# Tuning a nanobody against a glyoxalase-like protein

The target is a glyoxalase-like domain-containing protein from Entotheonella: MPFELDHVLICTHVDAPEADRLVNFGLTEGPSNVHPGQGTANRRFFFHNAMLECFWVHTPEEARNATTRPTHLWPRWQGRGGETSPFAICLRPQSPQTDIIPFPTWPYRPAYVPGPMVIHMGENASVVTEPLLFYNALGGRPDQSDSPPPLDHPMGFREVTSLRLHSPEPSPASPTLQDALQTGVFTLHTDTEYWIEVGFNQERQGKTMDFRPALPLVFCW

The starting nanobody, numbered sequentially like the target: QVQLVESGGGLVQAGGSLRLSCAASGRTDSINYIGWFRQAPGKERDIVAAILWVFGSTYYADSVKGRFTISRDNAKNTVYLQMNSLKPEDTAVYYCNALYYDERRLKVFESWGQGTQVTVSS

Structure prediction before any mutation:
């Protein structure tokens, strides 16, 4: 499999009070980011191979500006309560030798990324009932960083090993989503609401934690 | 504001090495990325390498991959460009560049150093 999960994003309220549920559960929080010119920010939780991002819009004017508008981040965040998918999924290459991008993309050039570099945004961005898809050609495992974020979690979560996305209306899936699904990095299931299951450590312990309704998220391990 | 001061340029023979330094001062906790650009005579300014604070990753132009290494010393707020196996084509003025966010103005700003000359003789 030449592609891996880089990170998964969940839209939250401003400042992500929902992430306090993850901290109270016992996750170790990593450094946050601000996305200048995009009007968004996050709180993040890092594992050896991937990251979980809690994401919000703090400046609607920037989320609606000419550069950001084609991502549809604003309507996606506004509709996070059930009208739109509150999720984004970022893939990365398994090896730096591949130049293949796993689904149709357009080059997104936000203010916080220098000149010739782009974020490869999925062509399904305007299909707001589907997860936003993007590809980080420079992405890598957090545990291979020269200055890694906190990776140790008291319950022993090391690696994300499965991602199951539930969606009320993904049929028929756009060509972009179909290509992303063929990578095998995540699976898509029809349900009455949007939510995700994140499995850790091959789910060897058979345990779950359900954060709904505060977060549309279940951990399995 | 973020201020950038470069050093370490000079004349070197092909195959040689140089290390450029870029010292950052001011509101360095607001930097989104910092990196190196170069401009050869009669050509446009091109990106060489960058450290992306937001992504925790590095970028290298294809022409320098495997030869140049960008690194950071957080204690000194300094970014380095180690340039090995230098070629005459690497001759250029090298500029340090940073992009930073001003939360009070909700606006992105850019800073450039004054540049340092690198000359690679054959």
């Amino acid at each position: 499999m030449p592609f891996e999960l880089d990170h998964v994003l969940i839209c939250t309220h401003v400042d992500a009070p929902e992430a306090d549920r993850l901290v109270n559960f016992g996750l170790t929080e990593g450094p946050s980011n601000v996305h200048p010119g995009q009007g968004t920010a996050n709180r993040r939780f890092f594992f050896h191979n991937a990251m979980l991002e809690c994401f919000w819009v703090h400046t609607p004017e920037e989320a609606r500006n000419a550069t950001t508008r084609p991502t549809h981040l604003w309507p996606r965040w506004q509709g996070r309560g059930g009208e739109t998918s509150p999720f984004a999924i970022c893939l990365r290459p398994q090896s730096p030798q591949t130049d293949i991008i796993p689904f149709p993309t357009w080059p997104y050039r936000p203010a916080y990324v220098p000149g010739p570099m782009v974020i490869h945004m999925g062509e399904n961005a305007s299909v707001v009932t589907e997860p936003l898809l993007f590809y980080n050609a420079l992405g890598g495992r957090p545990d291979q960083s020269d200055s890694p974020p906190p990776l140790d979690h008291p319950m022993g979560f090391r690696e994300v090993t499965s991602l199951r996305l539930h969606s009320p209306e993904p049929s028929p899936a756009s060509p972009t989503l179909q290509d992303a699904l063929q990578t095998g990095v995540f699976t898509l299931h029809t349900d009455t609401e949007y939510w995700i299951e994140v499995g850790f450590n091959q789910e060897r312990q058979g345990k779950t934690m359900d954060f709904r309704p505060a977060l549309p998220l279940v951990f399995c391990w | 504001q973020v201020q950038l001061v470069e050093s370490g340029g000079g004349l070197v023979q092909a195959g040689g090495s140089l290390r450029l330094s870029c010292a950052a001062s001011g509101r360095t906790d607001s930097i989104n990325y910092i990196g190196w650009f170069r401009q050869a005579p009669g050509k446009e300014r091109d990106i060489v390498a960058a450290i992306l604070w937001v992504f925790g990753s590095t970028y290298y132009a294809d022409s320098v991959k495997g030869r140049f290494t960008i690194s950071r010393d957080n204690a000194k707020n300094t970014v380095y460009l180690q340039m090995n196996s230098l070629k005459p084509e690497d001759t250029a003025v090298y500029y340090c560049n940073a992009l930073y966010y001003d939360e009070r103005r909700l606006k992105v700003f850019e800073s450039w150093g004054q540049g340092t000359q690198v000359t690679v003789s054959s």

Every structure and binding effect described here is a computational prediction, not a measurement.

1. In the starting template, W53 in the binder's CDR2 only grazes the target's N33. Does W53K hurt or help predicted binding? It hurts, and the mutant has no reliable bound structure. So slight a contact does little to explain that, and the template stays.

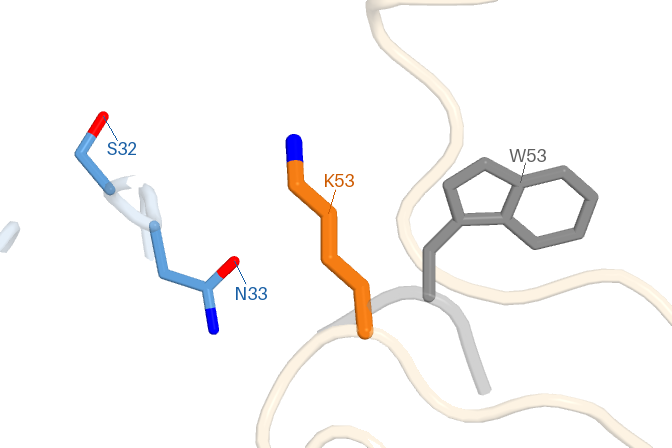
W53K near the target's S32 and N33, with the old side chain gray, the new one orange and target residues blue. The close-ups each come from a single predicted structure, whose polar contacts are dashed; the text counts only contacts that most of the models share.

2. The binder's Y33, in CDR1, rests on the target's P114, while its S57, in CDR2, brushes the target's L138. Is Y33L with S57A a gain, a loss or neutral? A predicted loss, with no dependable placement on the target. Aromatic rings stack well on proline, so leucine may be a poor substitute, but either swap could be responsible.

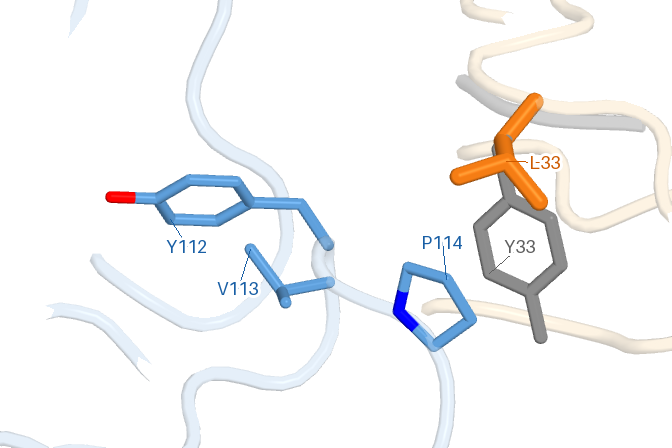
Y33L, overlaid on the template's pose, with the target's Y112, V113 and P114.

3. The binder's N32 (CDR1) lies against the target's P36, and its V54 (CDR2) against the target's Y112. Would I regret ordering N32V with V54E? Probably: predicted binding gets worse, and the docking becomes uncertain. Burying a charge beside a tyrosine ring could be costly, as could losing asparagine's polar amide. This mutant cannot separate the two.

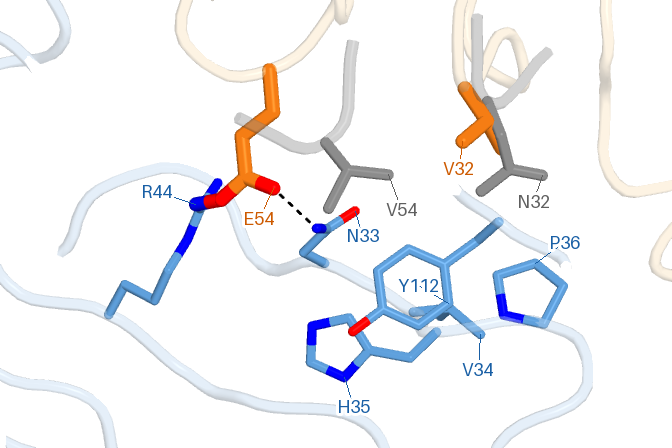
V54E and N32V with the target's N33 to P36, R44 and Y112.

4. In the binder's CDR2, G56 has no lasting contact and T58 skims the target's L138. Would G56I with T58P be a step backward? No, a large predicted step forward, and the pair becomes the template. I56 reaches the target's G140 and S145, while P58 still only skims L138. The binder's S57 gains a backbone-to-backbone hydrogen bond with that leucine, and its F55 leans on it too. The binder's L52 shifts from the target's P114 to V113, its I47 leaves P114, and its N32 leaves the target's P36. Isoleucine adds contact surface and proline may stiffen the loop, though neither is tested alone.

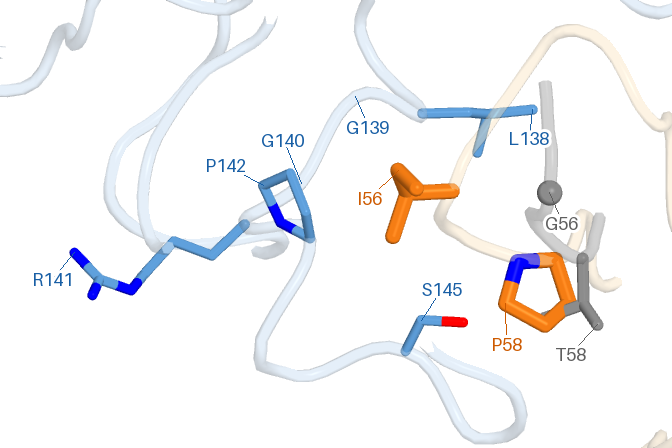
G56I and T58P beside the target's L138 to P142 and S145.

5. The binder's W53 now has no consistent partner on the target. Would you expect W53K to help this template engage? No, modelled engagement is about the same. K53 meets the target's N33 and the binder's N32 regains the target's P36, but the binder's L99 loses the target's P114. These changes may cancel, and the swap is not kept.

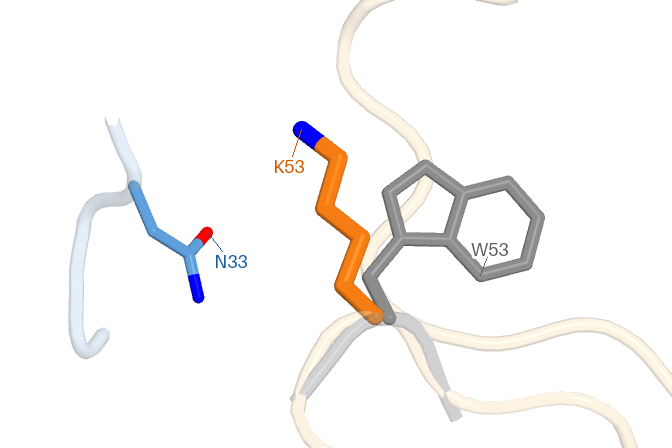
W53K next to the target's N33.

6. The binder's Y59 (CDR2) covers the target's P116 and M117, and its Y101 (CDR3) covers the target's V34 and P36. Is a mutant with Y59M and Y101W predicted to bind more or less avidly than the template? Far less avidly, with no trustworthy bound arrangement. Methionine gives up a flat ring and tryptophan needs extra room, so either could spoil the fit.

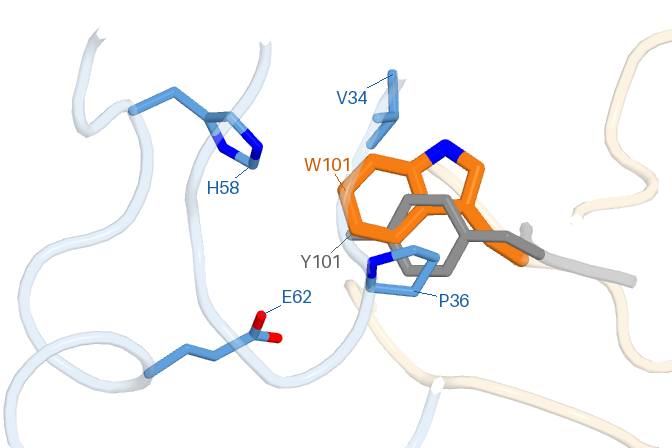
Y101W with the target's V34, P36, H58 and E62.

7. F55, in the binder's CDR2, nestles among the target's V113, I119, N136 and L138. Does F55P hurt or help? It hurts predicted binding badly, leaving no convincing complex. Proline probably cannot fill this largely greasy pocket, and it may also distort the loop's backbone.

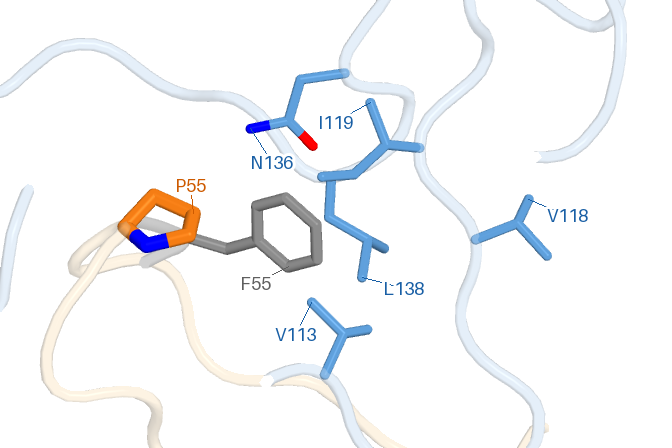
F55P among the target's V113, V118, I119, N136 and L138.

8. The binder's Y33 still sits on the target's P114. Is Y33H a gain, a loss or neutral? A predicted loss. Histidine keeps the contact, so the difference may lie in its quality: a smaller, more polar ring could cover proline less well.

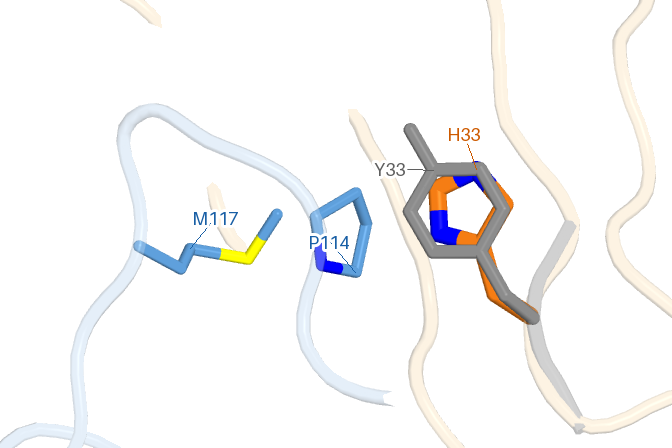
Y33H near the target's P114 and M117.

9. The binder's Y59 lies across the target's P116 and M117. Is Y59L something I'd regret ordering? Very likely, as predicted binding gets much worse and the mutant cannot be placed with any certainty. Being hydrophobic seems insufficient here. Tyrosine's broad face or its hydroxyl probably matters, which would also fit the earlier mutant carrying methionine.

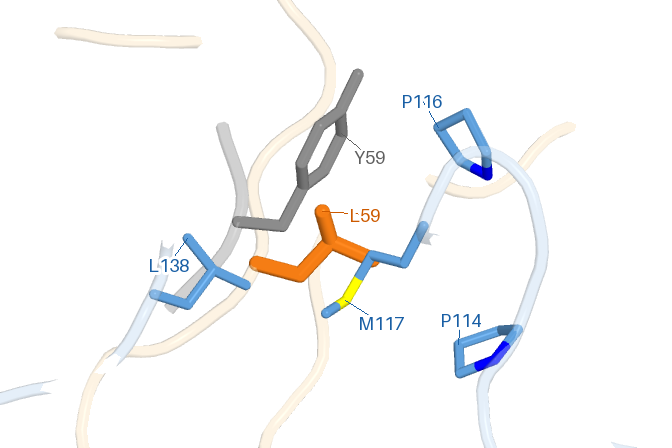
Y59L with the target's P114, P116, M117 and L138.

10. Y33F removes just the hydroxyl from the binder's ring on the target's P114. Would that be a step backward? No, in the prediction it is more like standing still. F33 holds on to P114, the binder's N32 regains the target's P36, and the binder's I56 loses the target's S145. A six-membered ring seems sufficient in this template, which keeps its tyrosine.

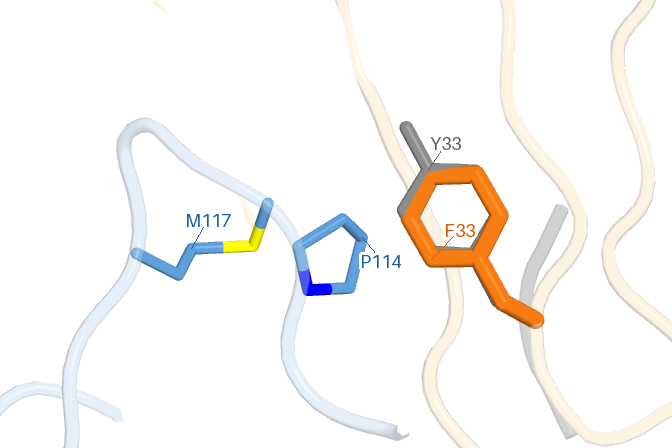
Y33F near the target's P114 and M117.

11. V108, in the binder's CDR3, presses against the target's P36. Would you expect V108G to help the binder engage? Yes, it is predicted to help greatly, and it joins the template. Glycine hardly reaches P36, but the binder's N32 now settles against that proline and hydrogen-bonds to the target's N33 and the backbone of its V34. The binder's L99 loses the target's P114, and its S57 gives up a hydrogen bond to the backbone of the target's L138. Removing the valine plausibly lets CDR1 sit closer.

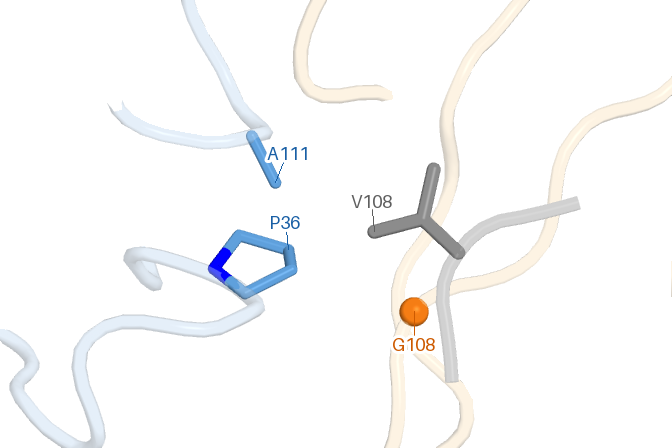
V108G beside the target's P36 and A111.

12. The binder's Y33 now touches the target's Y112 as well as P114. Does Y33F bind more or less avidly than this template? Less avidly, by prediction, so tyrosine stays. Phenylalanine touches both residues too, so the contacts do not explain the drop. The hydroxyl may matter more in this arrangement than it did before.

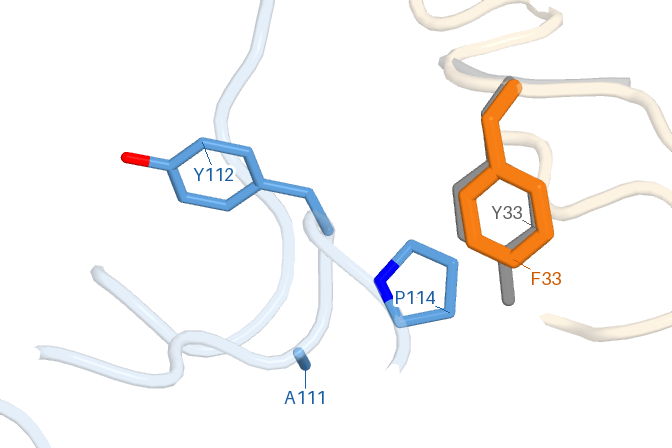
Y33F with the target's A111, Y112 and P114.

13. The binder's Y59 spans the target's P116, M117 and L138, and its G108 is at the edge of the target's P36. Does Y59L with G108Y hurt or help? It hurts predicted binding severely. L59 keeps only L138, while Y108 spreads over the target's P36, G37 and A111. The binder's I47 and I56 pick up the target's P114 and P142, respectively, and its F55 trades the target's L138 for M117. The binder's N32 loses its hydrogen bond to the target's N33, and its L99 leaves P36. Y59L was already damaging alone on an earlier template, so bulk at 108 is only a suspected second cause.

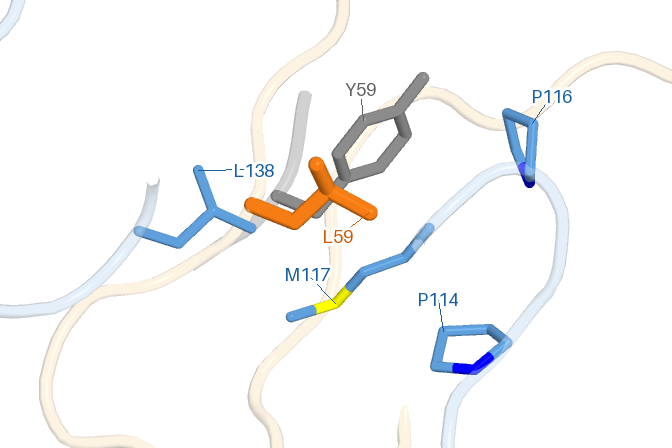
Y59L beside the target's P114, P116, M117 and L138.

14. The binder's W53 now lightly brushes the target's N33 and R44. Is W53K a gain, a loss or neutral? A predicted gain, and it is carried forward. K53 lies against the target's N33, where a flexible chain with a polar tip may fit better than a bulky ring. Yet it made that contact in mutant 5 without benefit, and the swap hurt in mutant 1. Its value seems to depend on the surrounding interface, perhaps on the binder's N32 already holding that strand.

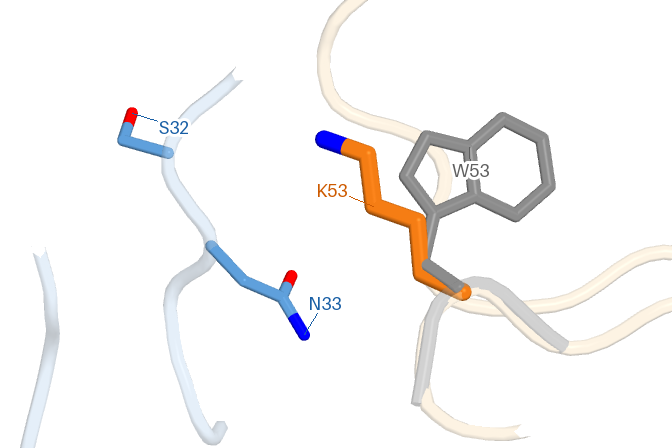
W53K near the target's S32 and N33.

The best design combines W53K, G56I, T58P and V108G. It is predicted to bind far better than the start, with a confidently modelled interface: QVQLVESGGGLVQAGGSLRLSCAASGRTDSINYIGWFRQAPGKERDIVAAILKVFISPYYADSVKGRFTISRDNAKNTVYLQMNSLKPEDTAVYYCNALYYDERRLKGFESWGQGTQVTVSS

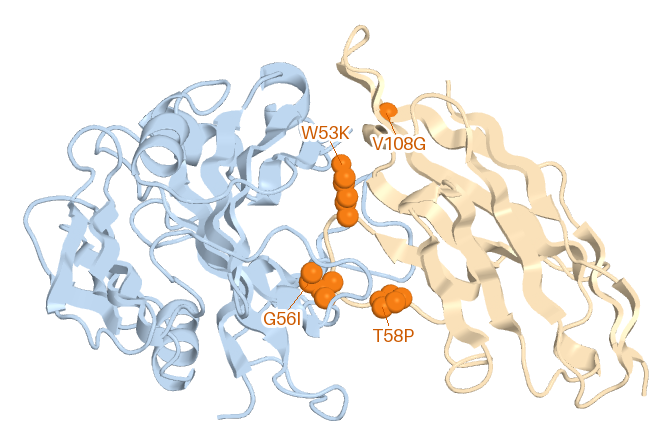
The final complex, with the target pale blue, the binder pale orange and the changed side chains as orange spheres.

What does this target want? The predictions favor aromatic and hydrophobic cover for its Y112 to M117 loop and nearby L138. On the binder, that means phenylalanine at 55 and tyrosines at 33 and 59, supported by I47, L52 and V54. They also favor I56 and P58 as a pair, with the backbones of binder residues 56 and 57 hydrogen-bonding to the target's L138.

Along the target's N33 to P36 stretch, the predictions favor a hydrogen-bonding asparagine at binder position 32, L99 and Y101 against the proline, and glycine at 108. Lysine at 53 pays off only with the other kept swaps in place. They disfavor proline at 55, leucine at 59 and histidine at 33, while phenylalanine at 33 is neutral at best. A charge at 54 and larger side chains at 101 or 108 deserve caution, though each was tried only alongside another swap.